# Reshaping a nanobody against a Mov34/MPN/PAD-1 family protein

A phenylalanine on a loop is the landmark of this binding site, its ring surrounded by side chains from the starting nanobody. It belongs to our target, a Mov34/MPN/PAD-1 family protein from Paenibacillaceae. Every structure and binding effect described here is computed, and none has been measured.

Target sequence: MNTLTMTSSCYKEILTYGYANLPFESCGVIASSNGERIDTFIPIINDHPNPLHYFSFQPQSWINTLYQLQRNNLQLIGYMHTHPNEEALPSSLDTIGFDNQQQQLLCIVSYKQKDSPYIRLYQHLPTKGMKDYPLMLT

Starting nanobody: QVQLVESGGGLVRPGGSLRLSCAASGSISDLYLVGWYRQAPGKQRELVARINFRGNTGYADSVKGRFTISRDNAKNAVYLQMNSLKPEDTAVYYCNALRYDGTLEEYWGQGTQVTVSS

Here is the predicted structure of the unmutated complex.
Amino acid sequence: MNTLTMTSSCYKEILTYGYANLPFESCGVIASSNGERIDTFIPIINDHPNPLHYFSFQPQSWINTLYQLQRNNLQLIGYMHTHPNEEALPSSLDTIGFDNQQQQLLCIVSYKQKDSPYIRLYQHLPTKGMKDYPLMLT
Amino acid sequence: QVQLVESGGGLVRPGGSLRLSCAASGSISDLYLVGWYRQAPGKQRELVARINFRGNTGYADSVKGRFTISRDNAKNAVYLQMNSLKPEDTAVYYCNALRYDGTLEEYWGQGTQVTVSS
């Protein structure tokens, strides 16, 4: 089993973006230029009518993201969203939009402690739910 | 480039009210998020209230029920109505905006002083 690492710059970018969107949930995708390191975060506009508690990819923002991934030859690794006031634990709603690709991850950021935000990764397994995935920084 | 200008600050007695305004150089309808932060002497800047492009609002716990954020597209301004003011609300209040144009761009105003004192 091959464990993806995340670059420290990508980790910081995700935290900074999520913080700037508080108190609303934010979302986006994580991607890799080489299939082995998560080195790219692409934010997606959250257009959910209740953004304090939920997120929804704005369709145009999502389409633009797909073009950006293709144009830059980036592999989609997973989906990111934030929990402004809760731990980084997945819920049943957090499985939206996953398909059956290898290494598809759920990236959840917690701001429950605003002074010490953190990221957790989970692997979506279509028949088994969410499994912890090690977060290793480079 | 977006420029943000706050107005409406001042001195008020406890229990009083103030209304802050934030004017933007571009259309506020083009802004993803607009909000207010405050910074008291010796303290970290903290989020007070935010309104998004759909009109959804969110508030810090310390101001819920007393403060109301709103937007007025016709006047191209975002407002913070502050009622039942307390000495603890004394701070410089900053307007903040996020613009999304493929990337997220953050803008800050210069700040307006609010002082709540007897």
């Amino acid at each position: 089993m091959n464990t993806l690492t995340m670059t420290s710059s990508c980790y910081k970018e995700i935290l900074t973006y999520g913080y700037a969107n508080l108190p609303f949930e934010s979302c986006g995708v994580i991607a890799s230029s080489n299939g082995e390191r998560i080195d790219t975060f692409i934010p997606i506009i959250n257009d959910h009518p209740n953004p304090l508690h939920y997120f929804s990819f704005q369709p145009q923002s999502w389409i633009n993201t797909l073009y950006q991934l293709q144009r830059n030859n980036l592999q989609l690794i997973g989906y990111m969203h934030t929990h402004p006031n809760e731990e980084a634990l997945p819920s049943s709603l957090d499985t939206i939009g996953f398909d059956n690709q290898q290494q598809q991850l759920l990236c959840i950021v917690s701001y429950k402690q605003k002074d010490s935000p953190y990221i957790r990764l989970y692997q979506h397994l279509p028949t088994k739910g969410m499994k912890d995935y090690p977060l290793m920084l480079t | 480039q977006v420029q943000l200008v706050e107005s409406g600050g001042g001195l008020v007695r406890p229990g009083g009210s103030l209304r802050l305004s934030c004017a933007a150089s571009g259309s506020i309808s083009d802004l993803y998020l607009v909000g207010w932060y405050r910074q008291a002497p010796g303290k970290q800047r903290e989020l007070v209230a935010r309104i998004n492009f759909r009109g959804n609002t969110g508030y810090a716990d310390s101001v819920k029920g007393r403060f109301t954020i709103s937007r007025d597209n016709a006047k191209n301004a975002v407002y913070l109505q502050m009622n039942s003011l307390k000495p603890e609300d004394t701070a410089v209040y900053y307007c903040n905006a996020l613009r999304y144009d493929g990337t997220l761009e953050e803008y800050w105003g210069q700040g307006t002083q609010v002082t709540v004192s007897s």

Residues are numbered sequentially along each chain, not by an antibody scheme. Of the binder's three recognition loops, CDR1 starts against target Asn21, Phe24 and Ile45. CDR2 covers target Phe24 and the loop around Asp47, while CDR3 reaches target Tyr17, Ala20 and Ile45. Each design is made from the best design so far and compared with it.

Design 1. Which direction does predicted binding move with Phe53→His? Result: Upward. In CDR2, phenylalanine rests against target Ile45 and Asp47, whereas histidine hydrogen-bonds to Asp47. Binder Arg54 also trades a bond to that aspartate's backbone for a salt bridge. A polar ring plausibly suits this acidic spot, and His53 is carried forward.

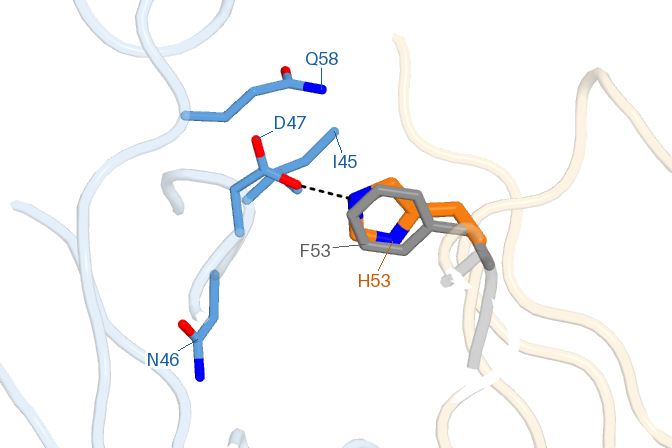
Phe53→His near target Ile45 and Asp47, with the old side chain gray, the new one orange and target residues blue. Only one of the repeated predictions is pictured each time, with dashes for its possible hydrogen bonds; the discussion ignores those that don't recur across predictions.

Design 2. How does predicted affinity change with Leu33→Phe/Tyr100→Arg? Result: It falls sharply. Binder Leu33 normally lies against target Asn21 and Phe24, and binder Tyr100 against target Ile45. The variant has no reliable modelled pose, so contacts cannot tell us whether the added bulk or the new charge is responsible.

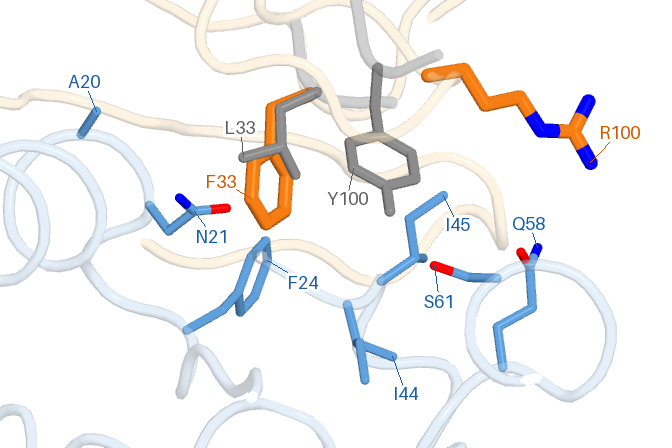
Leu33→Phe/Tyr100→Arg with target Asn21, Phe24 and Ile45.

Design 3. What's the binding verdict on Leu33→Thr/Gly58→Ala? Result: Favorable, with stronger binding predicted. Threonine only grazes target Asn21 and Phe24, but alanine's methyl group settles onto target Pro23 and Phe24, which glycine hardly reaches. Binder Tyr32, His53 and Arg54 also gain contacts. Filling a small nonpolar gap may help, though neither substitution is tested alone. Both are kept.

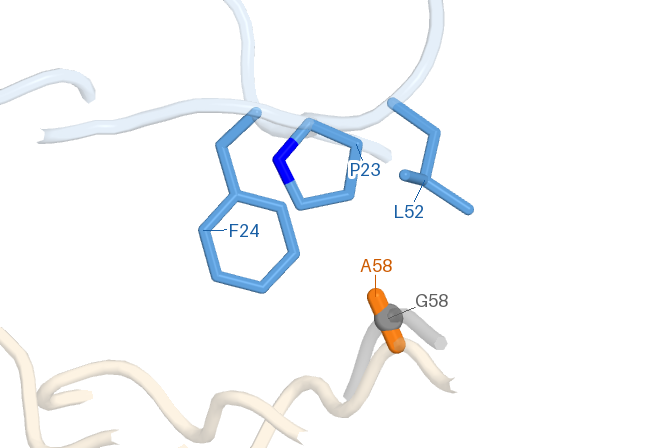
Gly58→Ala beside target Pro23, Phe24 and Leu52.

Design 4. What does Asn56→Trp/Leu98→Tyr do to affinity for the target? Result: It lowers predicted affinity greatly. Binder Asn56 fits against target Phe24 and Pro51 and hydrogen-bonds to the Pro49 backbone, while binder Leu98 covers target Ala20 and Asn21. The larger rings may not fit, but without a trustworthy pose that remains a guess.

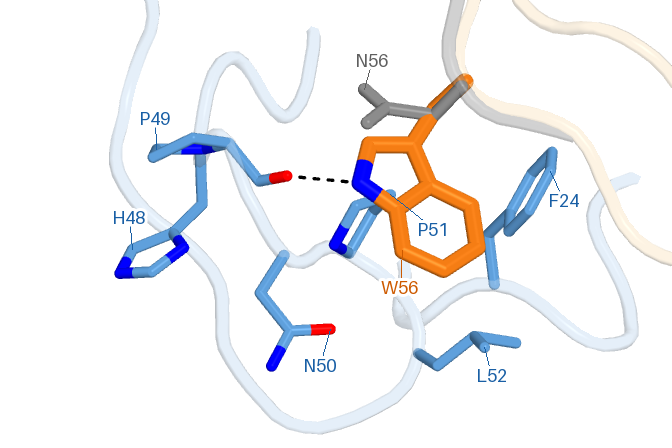
Asn56→Trp among target Phe24, Pro49 and Pro51.

Design 5. Which way does predicted binding move with Tyr32→Asn? Result: Steeply downward. This CDR1 tyrosine spans target Asn21 and Ile45, hydrogen-bonding to Asn21 and the Asn46 backbone. The shorter asparagine holds no lasting contact, and binder Tyr100 loses target Ile45 and Ser61. In this setting, the ring at 32 seems to support CDR3 as well.

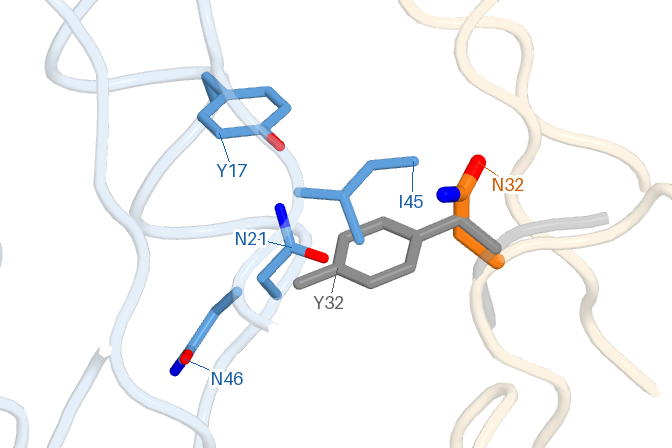
Tyr32→Asn with target Asn21, Ile45 and Asn46.

Design 6. What change in predicted affinity follows Arg54→Tyr? Result: It drops a long way. In CDR2, arginine lies along target Asp47 and Pro49, bonding to the aspartate's backbone and pairing with its negative charge. Neutral tyrosine cannot form that salt bridge, a likely cost, although no dependable pose emerges to show it.

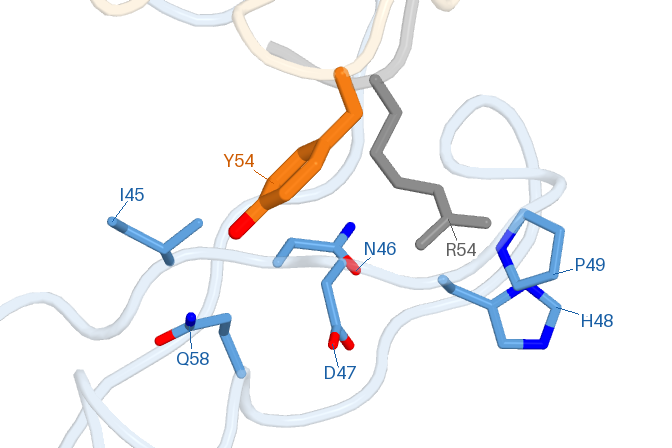
Arg54→Tyr by target Asp47, His48 and Pro49.

Design 7. What's the verdict on Tyr32→Ser/Tyr100→Phe? Result: Unfavorable, with much weaker binding predicted. Serine merely brushes target Asn21, giving up the tyrosine's packing and hydrogen bonds. Phenylalanine at 100 lacks a hydroxyl to bond with target Ser61, and it meets target Pro43 instead of Ile45. Either loss could matter.

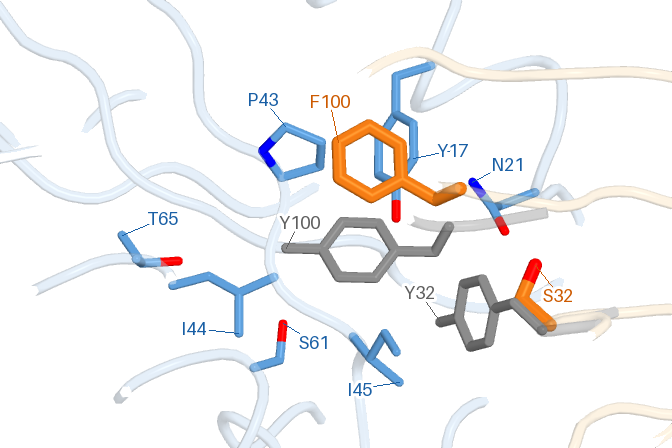
Tyr32→Ser/Tyr100→Phe with target Asn21, Pro43, Ile45 and Ser61.

Design 8. What does Tyr32→Asn/Asn56→Gly do to predicted affinity? Result: It lowers it severely. Binder Asn32 does reach target Ala20 and Asn21 here, but glycine at 56 surrenders the bond to target Pro49 and most contact with Phe24 and Pro51. Binder His53 and Tyr100 also leave target Ile45, suggesting a looser hold along that loop.

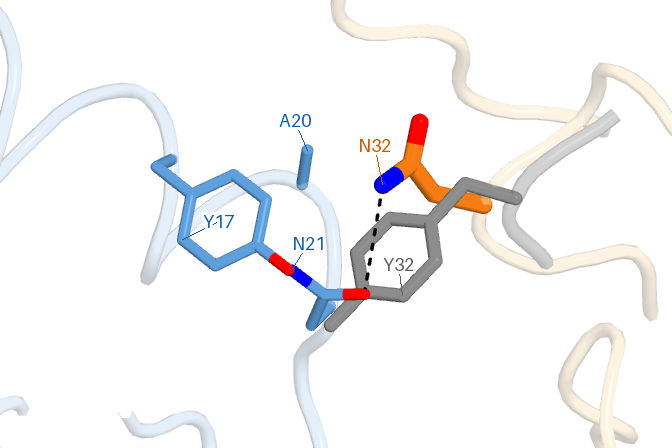
Tyr32→Asn near target Tyr17, Ala20 and Asn21, with the old binder laid onto the new pose.

Design 9. Which direction does modelled binding take with His53→Phe/Arg54→Asn? Result: Far downward. Phenylalanine sits against target Ile45 and Asp47 without histidine's hydrogen bond, and the short, neutral asparagine scarcely reaches Asp47. Stripping the aspartate of its polar partners probably hurts, though this pair cannot apportion the blame.

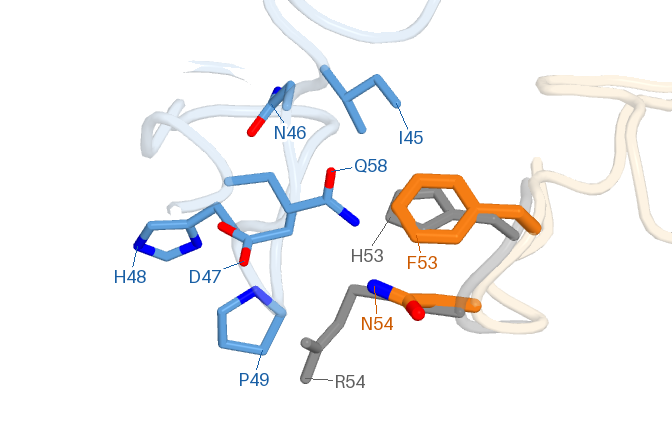
His53→Phe/Arg54→Asn around target Ile45, Asp47 and Pro49.

Design 10. How does predicted affinity respond to Arg54→Phe/Tyr100→Ser? Result: It falls heavily. The substitutions remove both the charge facing target Asp47 and the ring resting on target Ile45. This nanobody cannot be placed with any certainty, so its new contacts are unknown.

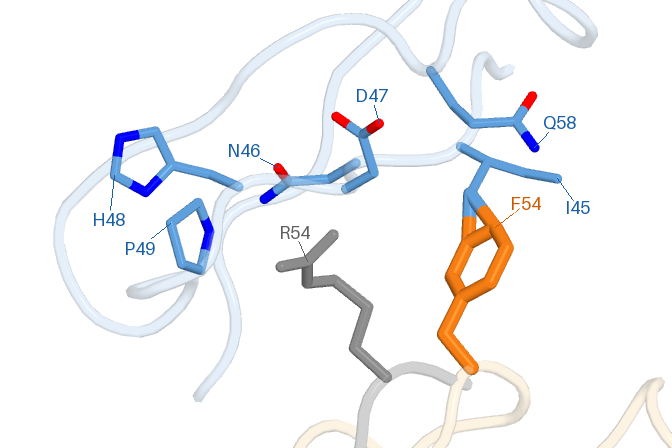
Arg54→Phe near target Asp47 and Pro49.

Design 11. What's the binding verdict on Arg54→Val? Result: Unfavorable, with weaker binding expected. Valine only skims target Asp47, losing the salt bridge, the backbone bond and the contact with target Pro49. As a lone substitution, it suggests that arginine's reach and charge matter in their own right.

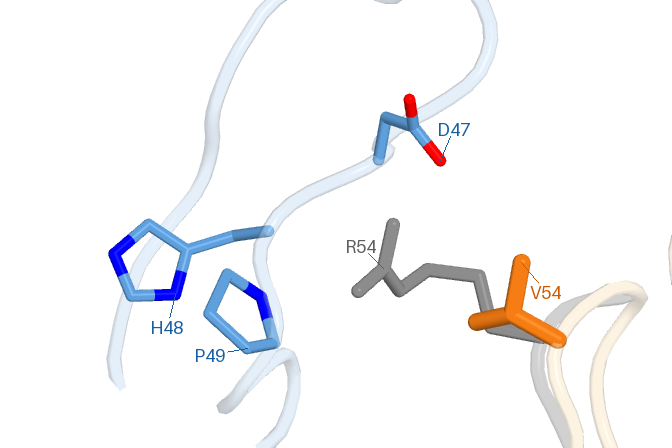
Arg54→Val beside target Asp47, His48 and Pro49.

Design 12. What does Tyr32→Asn/Leu104→Phe do to predicted affinity? Result: It raises it. In CDR3, leucine meets only target Tyr17, while phenylalanine spreads across Thr16, Tyr17 and Ala20 on the same helix. Binder Asn32 now touches target Ile45, and binder Thr33 hydrogen-bonds to target Asn21. Design 5 differs only in lacking Phe104, so the ring earns the credit, probably by covering more of the helix. Both substitutions are carried forward.

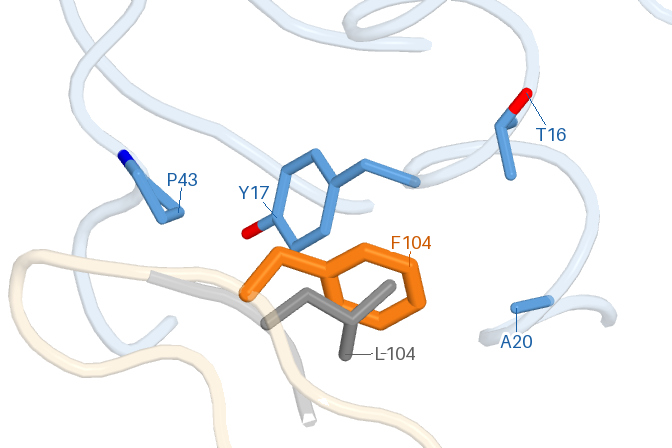
Leu104→Phe with target Thr16, Tyr17 and Ala20.

Design 13. Which way does computed binding move with Arg54→Asn/Tyr100→Trp? Result: Sharply downward. Asparagine hydrogen-bonds to target Asp47 but offers no charge. Binder Tyr100 by now nestles among target Tyr17, Asn21, Pro43 and Ile45, and tryptophan keeps only Pro43, adding a bond to its backbone. Binder Asp101 and Gly102 lose their contacts too, so both CDR2 and CDR3 may suffer.

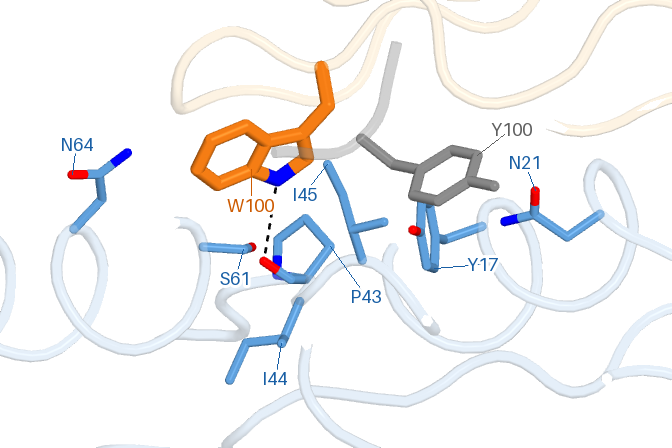
Tyr100→Trp among target Tyr17, Asn21, Pro43 and Ile45.

Design 14. How does predicted affinity change with Ala58→Val? Result: It holds about steady. Valine leans on target Pro23 and Phe24 just as alanine does. The extra carbons appear to fit without finding new partners, and alanine stays.

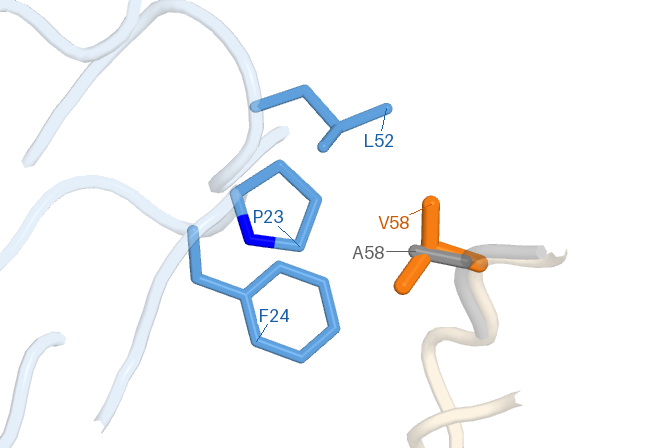
Ala58→Val next to target Pro23, Phe24 and Leu52.

Design 15. What's the verdict on Tyr100→Gln/Thr103→Ile? Result: Indifferent, with no real change predicted. Glutamine gives up target Pro43 and Ile45 but keeps Tyr17 and hydrogen-bonds to Asn21. Binder position 103 hardly meets the target either way, while the backbone of binder Gly102 gains a bond to target Gln68. New polar contacts may offset the lost packing. Neither substitution is kept.

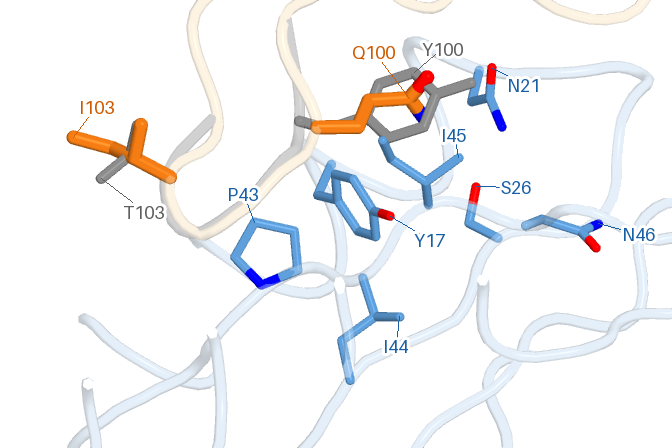
Tyr100→Gln/Thr103→Ile with target Tyr17, Asn21 and Pro43.

Design 16. What does His53→Phe do to predicted affinity? Result: It leaves it essentially unchanged. Phenylalanine exchanges the hydrogen bond to target Asp47 for broader packing along Ile45, Asn46 and Asp47. Histidine stays, but its advantage in design 1 apparently depends on the surrounding interface.

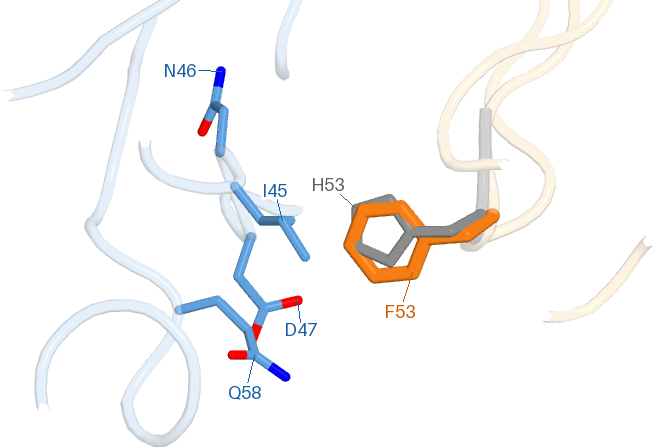
His53→Phe alongside target Ile45, Asn46 and Asp47.

Design 17. Which direction does predicted binding move with Arg54→Tyr/Ala58→Gly? Result: Downward. Tyrosine rests on target Asp47 without arginine's polar bonds, and glycine largely lets go of target Pro23 and Phe24. Binder His53 also loses its hold. Fresh contacts from binder Leu47, in the framework, and Arg50 seem insufficient to compensate.

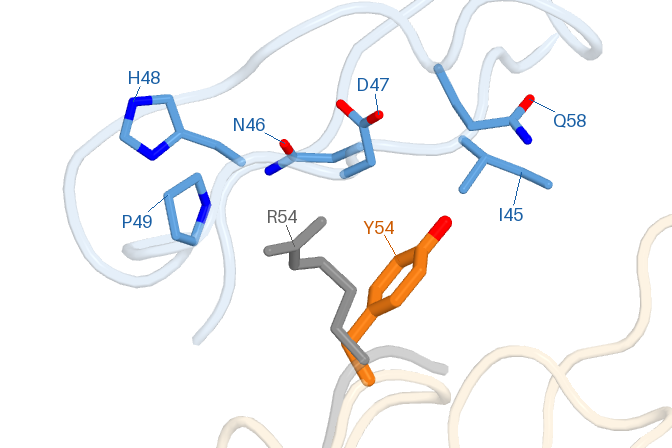
Arg54→Tyr with target Asn46, Asp47 and Pro49.

Design 18. What happens to predicted affinity with Arg54→Asn/Phe104→Leu? Result: It falls steeply. Asparagine bonds to the backbone of target Asn46 instead of engaging Asp47, and leucine meets target Thr16, Tyr19 and Ala20, leaving Tyr17. The whole nanobody shifts, and binder Arg50 loses its bond to target Ala20. Weakening two separate anchors may be what lets it slide.

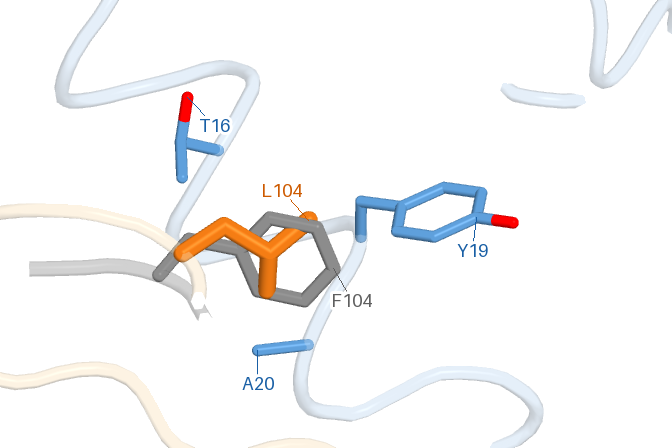
Phe104→Leu near target Thr16, Tyr19 and Ala20, with the old binder laid onto the new pose.

The best design overall is design 12, which carries Tyr32→Asn/Leu33→Thr/Phe53→His/Gly58→Ala/Leu104→Phe. Its interface is modelled with confidence, and it is predicted to bind far better than the starting nanobody.

Final sequence: QVQLVESGGGLVRPGGSLRLSCAASGSISDLNTVGWYRQAPGKQRELVARINHRGNTAYADSVKGRFTISRDNAKNAVYLQMNSLKPEDTAVYYCNALRYDGTFEEYWGQGTQVTVSS

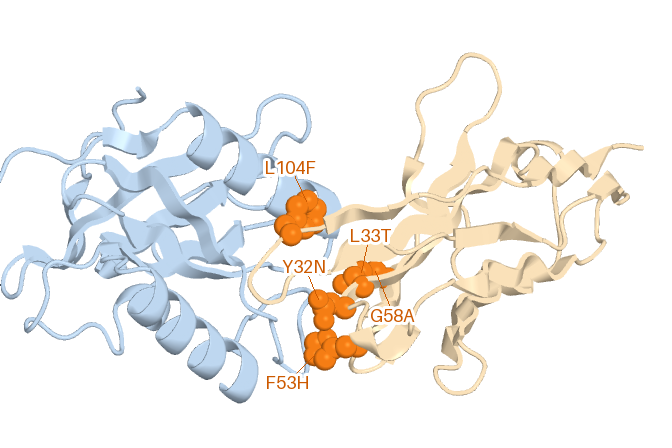
The final complex, with the target pale blue, the binder pale orange and side chains that differ from the start as orange spheres.

So what does this target want? The predictions favor a long, positive arginine at binder position 54 to pair with target Asp47, and a phenylalanine at 104 to cover the target helix at Thr16, Tyr17 and Ala20. Around target Phe24, they favor a small nonpolar side chain at binder position 58, alanine or valine, in company with Thr33. Binder Arg50 and Asn56 complete that patch with hydrogen bonds to the target backbone, though neither is varied alone.

Other binder positions depend on context. In the final setting, 53 accepts histidine or phenylalanine, and 100 accepts tyrosine or, alongside Ile103, glutamine. The predictions argue against shortening Tyr32 without Phe104 in place, against the bulky pairs tried at 33 and 100 or at 56 and 98, and most consistently against replacing Arg54 with a neutral side chain.